Side-chain replacements in a nanobody against 7,8-dihydroneopterin aldolase

The starting design was a nanobody modelled with all three of its CDR loops against the helices and adjoining loops of 7,8-dihydroneopterin aldolase, a folate biosynthesis enzyme, here from Gammaproteobacteria.

Target sequence: MSDNVFIENIPTQAVIGVHTFEKAAAQKLLVSVEMATDIRQAAETDDIQYALDYDAISRFIDEFVRASRYALLEALAENLAAALFANFAMQSITLRLQKPGAITYTQQVGLLIHRQRPQD

Starting nanobody: QVQLQESGGGLVQPGGSLRLSCTASESDVRLLRMGWYRQISGKERELVARIGKSKTYIDYSDSVKGRFTITRDNTKNTVYLQMNSLKRGDTAVYYCNALAFDGRPIESIWGQGTQVTVSS

Modelled complex:
């Protein structure tokens, strides 16, 4: 059982798809992340150096997603998770990507993935 | 395409110090994690140290903790490895590594390597 830190509904956008019309304009996305990390050292010391930086993570996600050019939302999610592990200390990630106003009769469709930090 | 230029290797006596530098060529490619690996003769390439773009994630191999320090200057796309208290067992070819992102695949880019030799 691990402590989790979370950030919900980061507003961002990405070019997603293979068709010319999809590449012409970015699609709005909401990104939520839940990250397993041990918060006890940060709590005991009251020292920010031992905590995950919500602002840095949020800005990183927004910048990564805006720069991405994946054909599939699944590929964006996988690579965003990999990029987060490469740049921050969390042990696992639950990542949710949502497309507001998709073509279905629902308000949102999206993807939810769970990933553990890869062994080196 | 991004290329990594390493410098700072050489011959040093036990107990001495060296500072390695690795600069990425200018491009539209974004650099994520950067780091140093080494290949000791007769062994596989192994992690020495790596540092995330935000600089909040730093990982050292056990064999170099306390002796080596990795730092990073994002404005120069440069990563440094300060190697102190060098031992004969640190003799190896040292390789710079960076994860690069240009919108789709996250690519692992390697330098050509620089020789570090610790000998009396």
């Amino acid at each position: 059982m691990s402590d989790n830190v979370f950030i919900e509904n980061i507003p961002t956008q990405a070019v997603i798809g293979v068709h010319t019309f999809e590449k012409a304009a970015a699609q709005k996305l909401l990104v939520s992340v839940e990250m397993a990390t041990d918060i006890r050292q940060a709590a005991e010391t009251d020292d920010i150096q031992y905590a995950l930086d919500y602002d840095a993570i949020s800005r990183f996600i927004d910048e990564f997603v805006r720069a991405s050019r994946y054909a599939l939302l699944e590929a964006l999610a996988e690579n965003l998770a990999a990029a987060l592990f490469a740049n921050f200390a969390m042990q696992s990630i639950t990542l949710r990507l949502q497309k507001p106003g998709a073509i279905t009769y629902t308000q949102q469709v999206g993807l939810l993935i769970h990933r553990q930090r890869p062994q080196d | 395409q991004v290329q990594l230029q390493e410098s700072g290797g050489g011959l040093v006596q036990p107990g001495g110090s060296l500072r390695l530098s690795c600069t990425a060529s200018e491009s539209d490619v974004r650099l994520l994690r950067m780091g140093w690996y080494r290949q000791i003769s007769g062994k596989e390439r192994e992690l020495v140290a790596r540092i995330g773009k935000s600089k909040t994630y730093i990982d050292y191999s056990d064999s170099v903790k306390g002796r080596f320090t990795i730092t990073r200057d994002n404005t120069k796309n440069t990563v440094y490895l300060q190697m102190n208290s060098l031992k004969r067992g640190d003799t190896a070819v040292y390789y710079c590594n960076a994860l690069a992102f240009d919108g789709r695949p996250i690519e692992s880019i390697w330098g050509q390597g620089t020789q570090v030799t610790v000998s009396s």

Numbering runs sequentially along each chain, not by an antibody scheme. In CDR1, R30, L32 and R33 rested on the target's helical residues A67, F60 and A86, respectively. In CDR2, R50 formed a salt bridge with target D120, K53 and S54 hydrogen-bonded to target N87, and Y57 lay against target F88 and A89. In CDR3, F101 touched target F64, A67, S68 and Y70, I106 met target F64 and N79, and the backbones of G103 and R104 bonded to target R69 and Y70.

All structures were predicted, and effects on binding were computed from them rather than measured. Each mutant was built on and compared with the best design so far, called the baseline.

R30M, in CDR1, was predicted to boost binding. The arginine had leaned on target A67, whereas the methionine lay against target E63, and binder K53 picked up a contact with target F60. A flexible, uncharged side chain may have settled more easily along this helix, although the contacts gave no firm reason. This mutant became the baseline.

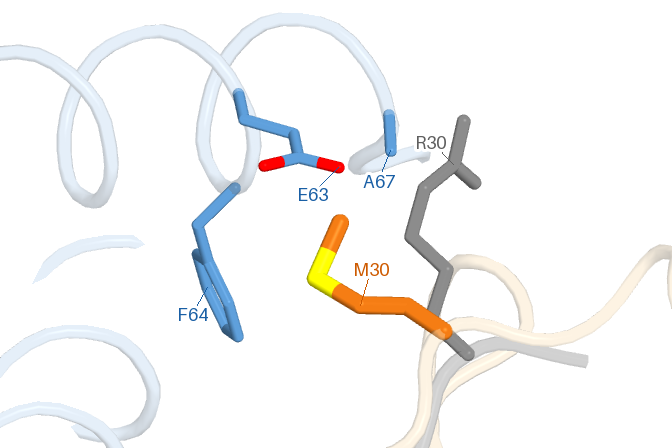
R30M beside target E63, F64 and A67, with the old side chain in gray, the new one in orange and target residues in blue. Dashes in these pictures mark polar contacts in a single prediction; the text goes by what most predictions agree on, which may be fewer bonds.

For L32H, the predicted effect was strongly negative. The leucine had sat against target F60 and A83, a nonpolar patch, and with histidine the nanobody could not be placed reliably. A rigid, polar ring probably suited that patch poorly, so the leucine stayed.

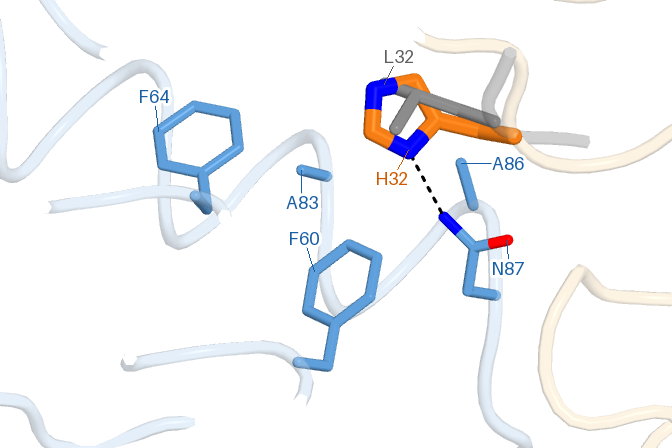
L32H among target F60, F64, A83, A86 and N87.

L32Q, at the same position, was predicted to diminish binding. Glutamine still reached target F60 but no longer A83, and a new contact between binder M30 and target F60 did not compensate. Together with histidine, this suggested that the patch preferred a hydrocarbon side chain, since polar groups give up bonds to water when buried.

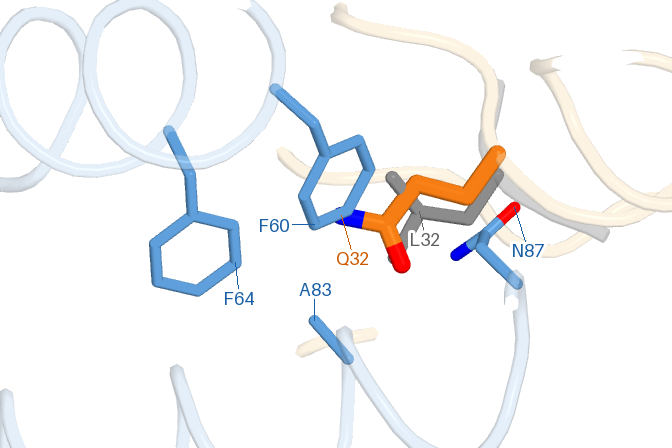
L32Q with target F60, F64, A83 and N87.

T56V, in CDR2, left predicted binding about the same. The threonine had only grazed target D53, N87 and F88, while valine, similar in shape but nonpolar, settled on F88. Binder L32 gained a contact with target F64 and a backbone hydrogen bond to target N87, but binder K53 and Y57 lost touch with target F60 and A89, respectively. Gains and losses may have cancelled, and the replacement was not kept.

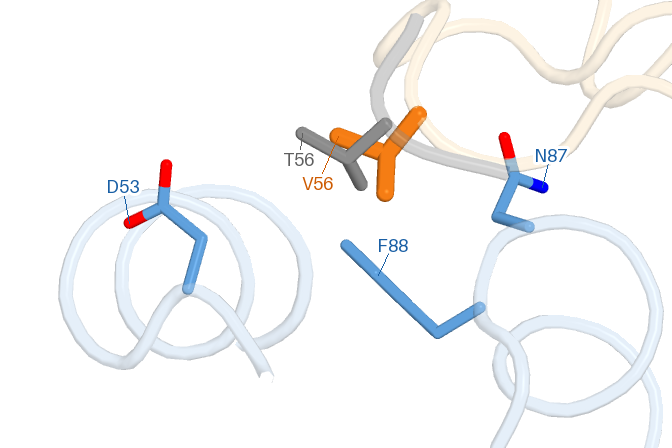
T56V near target D53, N87 and F88.

The predicted effect of K53P was negative. Lysine had touched target F60 and bonded through its backbone to target N87, whereas proline merely rested against N87. Proline restricts the backbone and has no amide hydrogen to donate, either of which could explain the missing bond. The baseline was unchanged.

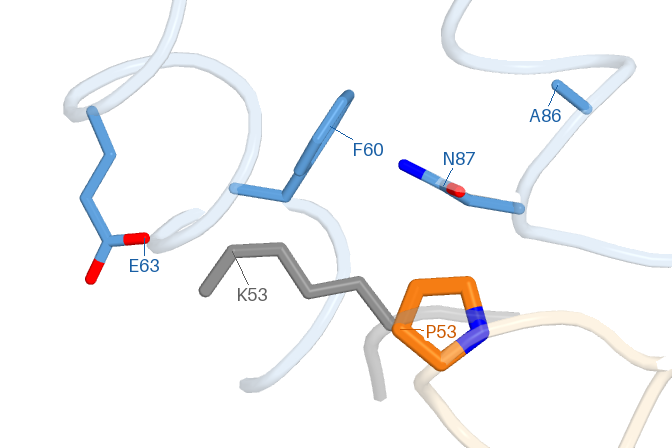
K53P alongside target F60, E63, A86 and N87.

Back in CDR1, R33F was predicted to diminish binding. Phenylalanine preserved the contact with target A86, but the backbone hydrogen bond to target N87 disappeared. Nearby, binder L32 gained target F64 and binder K53 lost target F60. The bulky ring may have nudged the loop out of hydrogen-bonding position, and it was set aside.

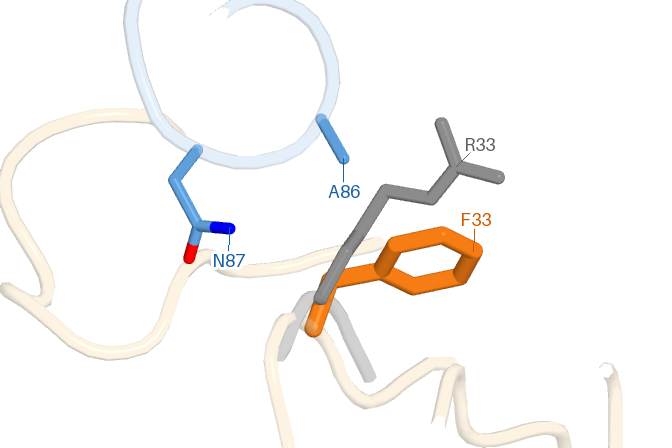
R33F next to target A86 and N87.

The mutant M30I+L32K+G52H had a strongly negative predicted effect and was dropped. In the baseline, M30 had touched target E63, L32 had covered target F60 and A83, and G52 had just brushed target A86 and N87. The mutant gave no dependable arrangement to compare. A charge on the nonpolar patch was a plausible cause, as was crowding where glycine had been, but no replacement could be singled out.

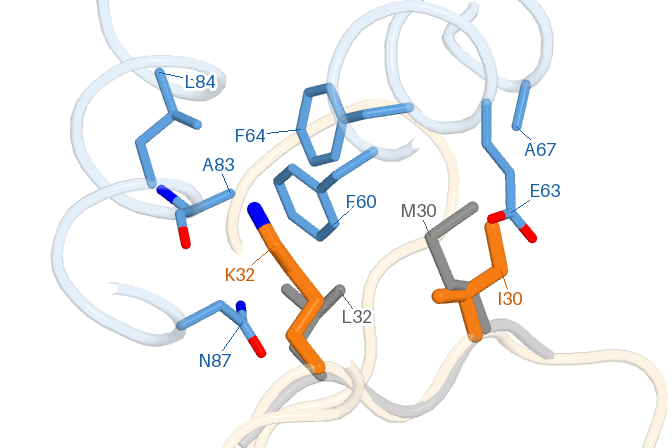
L32K and M30I laid onto the baseline's pose, near target F60, E63, F64, A67 and A83.

With E107D, in CDR3, the prediction hardly moved. Neither glutamate nor the shorter aspartate made a lasting contact with the target, so a replacement that preserved the charge presumably had little to disturb. The baseline kept its glutamate.

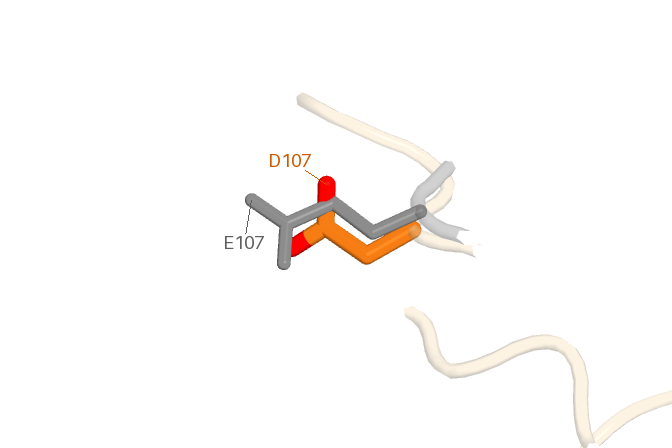
E107D, with no target residue close enough to be drawn.

L99V+R104I+I106V was predicted to diminish binding sharply. V99 lost the leucine's faint contact with target A86, and I104 kept the backbone bond to target Y70 but no longer lay against target R69. V106 still met target F64 and N79. Elsewhere, binder L32 gained target A86 and binder K53 lost target F60. Shortening several CDR3 side chains together may have loosened the fit, but these modest shifts did not fully explain so large a drop. None of the replacements was retained.

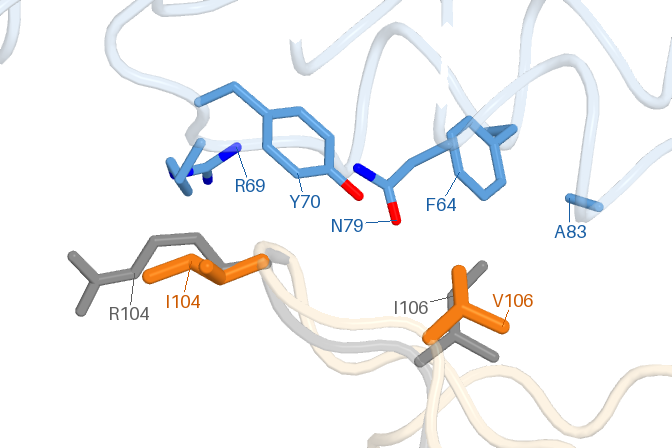
I106V and R104I with target F64, R69, Y70, N79 and A83.

For G52H+K53T+F101K, the predicted effect was negative by a wide margin. No trustworthy placement emerged, and the baseline stood. The phenylalanine had spanned target F64, A67, S68 and Y70, a surface with aromatic rings that a charged lysine would probably cover poorly. The replacements in CDR2, beside target N87, may also have contributed.

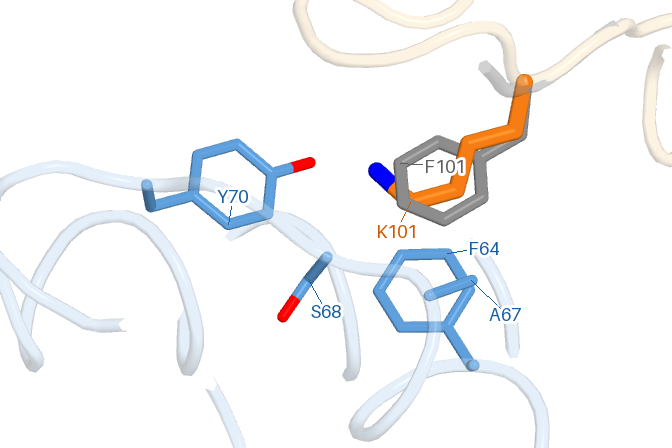
F101K superimposed on the baseline's pose, with target F64, A67, S68 and Y70.

G103P was predicted to diminish binding. The glycine had formed a backbone-to-backbone hydrogen bond with target R69, and proline exchanged it for simple contact with target S68 and R69. As at binder position 53, touching the target apparently did not make up for a lost backbone bond, and the glycine remained.

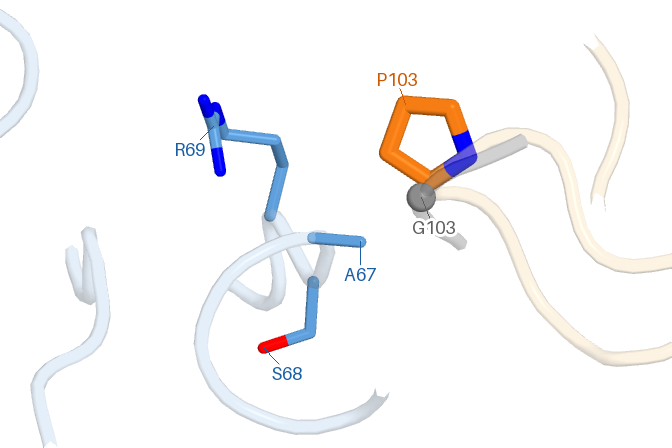
G103P beside target A67, S68 and R69.

L32R+Y57E+R104N, which altered every CDR, was predicted to diminish binding greatly and was discarded. Before, L32 had contacted target F60 and A83, Y57 had stretched along target A86 to A89, and R104 had engaged target R69 and Y70. Afterwards the nanobody's position was too uncertain to read. Placing charges on two largely nonpolar surfaces was a likely cause, though the individual effects could not be separated.

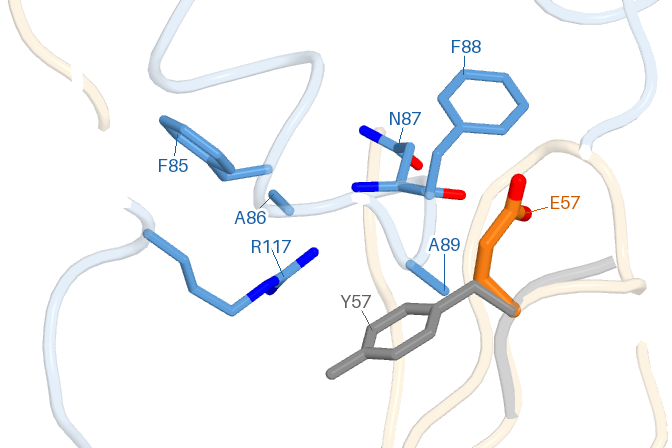
Y57E laid onto the baseline's pose, near target F85 to A89 and R117.

The predicted effect of R33Q+K53R+S54T was positive. Q33 stayed against target A86 and hydrogen-bonded to its backbone, in place of the earlier bond to target N87. R53 gave up target F60 for a salt bridge with target E63 while keeping its backbone bond to N87. T54 retained the contact with target F88 and added a backbone bond to N87. Binder L32 also bonded to N87 and gained target F64.

Arginine's long reach and broad charged tip suit a glutamate partner, and the richer polar network plausibly explained the gain, but the credit belonged to the set as a whole. This mutant, still carrying M30, became the baseline.

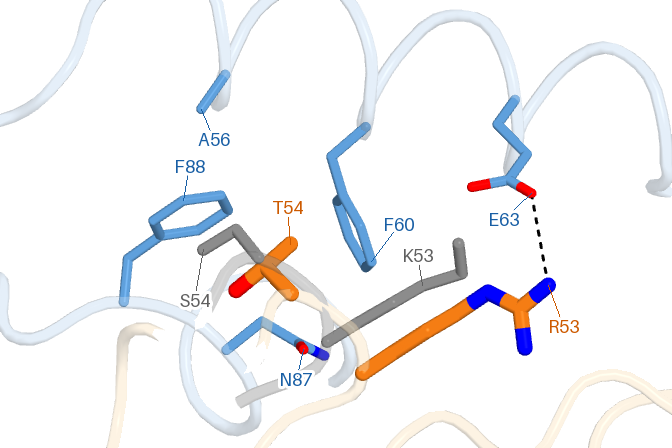
K53R and S54T with target A56, F60, E63, N87 and F88.

D28S, in CDR1, made no appreciable difference to predicted binding. Neither aspartate nor serine engaged the target consistently, which suggested that this negative charge mattered little to the interface. The replacement was not carried forward.

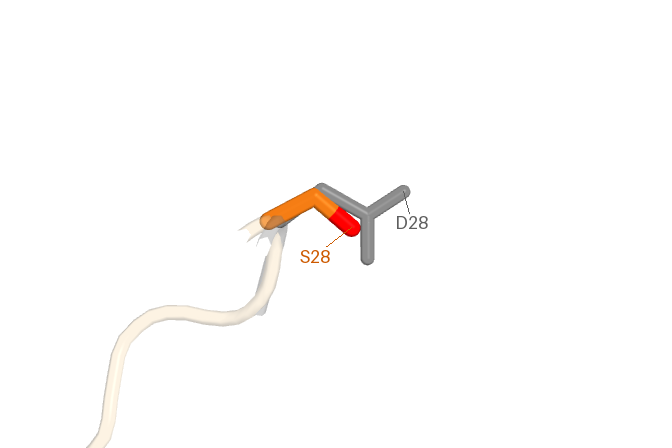
D28S, with no target residue near enough to appear.

R50S+F101R+P105F had a large negative predicted effect, and the baseline was kept. The replacements removed the arginine that paired with target D120, put a charge where a ring had met target F64 and Y70, and exchanged a loop-stiffening proline at the edge of Y70 for a bulky residue. Any of these could have mattered, and the modelled complex was too uncertain to tell them apart.

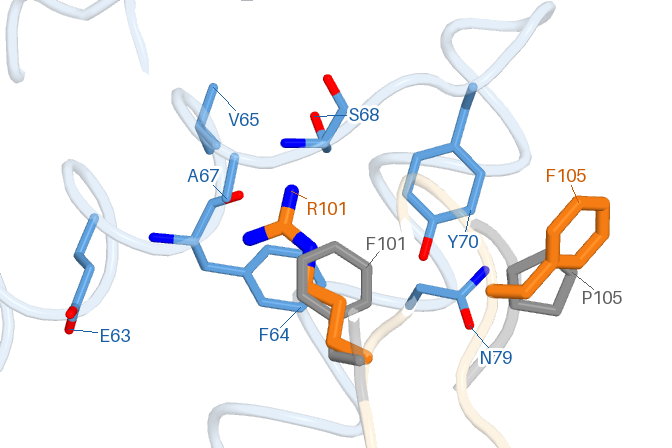
F101R and P105F superimposed on the baseline's pose, near target F64, A67, S68, Y70 and N79.

M30K was predicted to be roughly neutral and was not adopted. Methionine had touched target E63, but lysine found no steady partner despite its opposite charge. Binder R53 lost its salt bridge and binder L32 lost target F60 and F64. In CDR3, however, P105 gained target Y70, and I106 gained target A83 and a backbone bond to target N79, perhaps offsetting those losses. The tolerance of lysine cautioned against attributing the R30M result simply to removal of a positive charge.

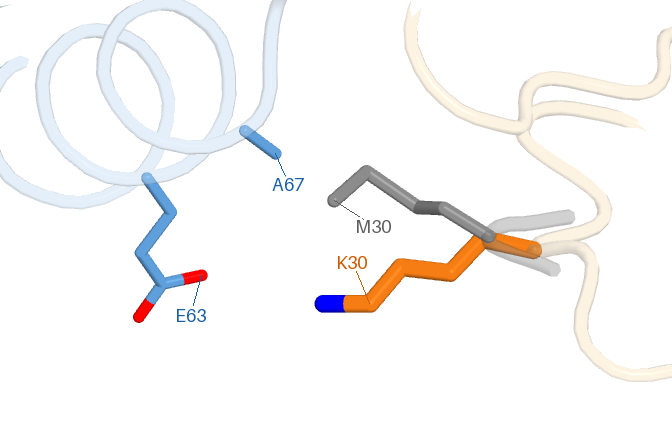
M30K beside target E63 and A67.

F101L was predicted to diminish binding. Leucine held on to target F64, A67 and S68 but did not reach Y70. Binder M30 gained target F60 and F64, while binder T54 lost its backbone bond to target N87. Nonpolar character alone therefore seemed insufficient here, with the larger, flat ring better able to span the site.

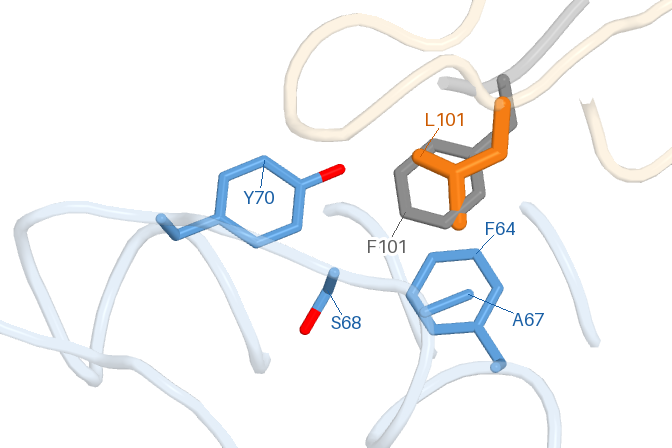
F101L with target F64, A67, S68 and Y70.

The best design overall was R30M+R33Q+K53R+S54T. It was predicted to bind far better than the starting nanobody, with moderate confidence in the modelled interface.

Final nanobody: QVQLQESGGGLVQPGGSLRLSCTASESDVMLLQMGWYRQISGKERELVARIGRTKTYIDYSDSVKGRFTITRDNTKNTVYLQMNSLKRGDTAVYYCNALAFDGRPIESIWGQGTQVTVSS

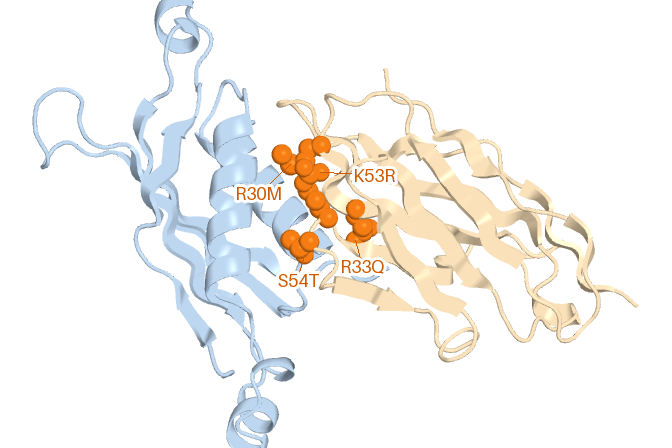
The final complex, with the target in pale blue, the binder in pale orange and side chains that differ from the start as orange spheres.

For this target, the predictions favored a binder with nonpolar anchors on the helices: leucine at position 32 against target F60, F64 and A83, and phenylalanine at 101 reaching from target F64 to Y70. The best design also retained Y57 along target A86 to A89, I106 on target F64 and N79, and R50 paired with target D120, although these were only ever replaced in combinations.

Around those anchors, the predictions favored methionine over arginine at binder position 30 and, as a group, glutamine at 33, arginine at 53 and threonine at 54, which bonded to target A86, E63 and N87. They disfavored polar side chains at binder position 32, a smaller side chain at 101, phenylalanine at 33, and proline at 53 or 103, where the backbone bonded to the target. Combinations that put a charge at 32, 57 or 101, or trimmed several CDR3 side chains at once, fared especially poorly, while the replacements tried at the peripheral positions 28, 56 and 107 offered no predicted gain.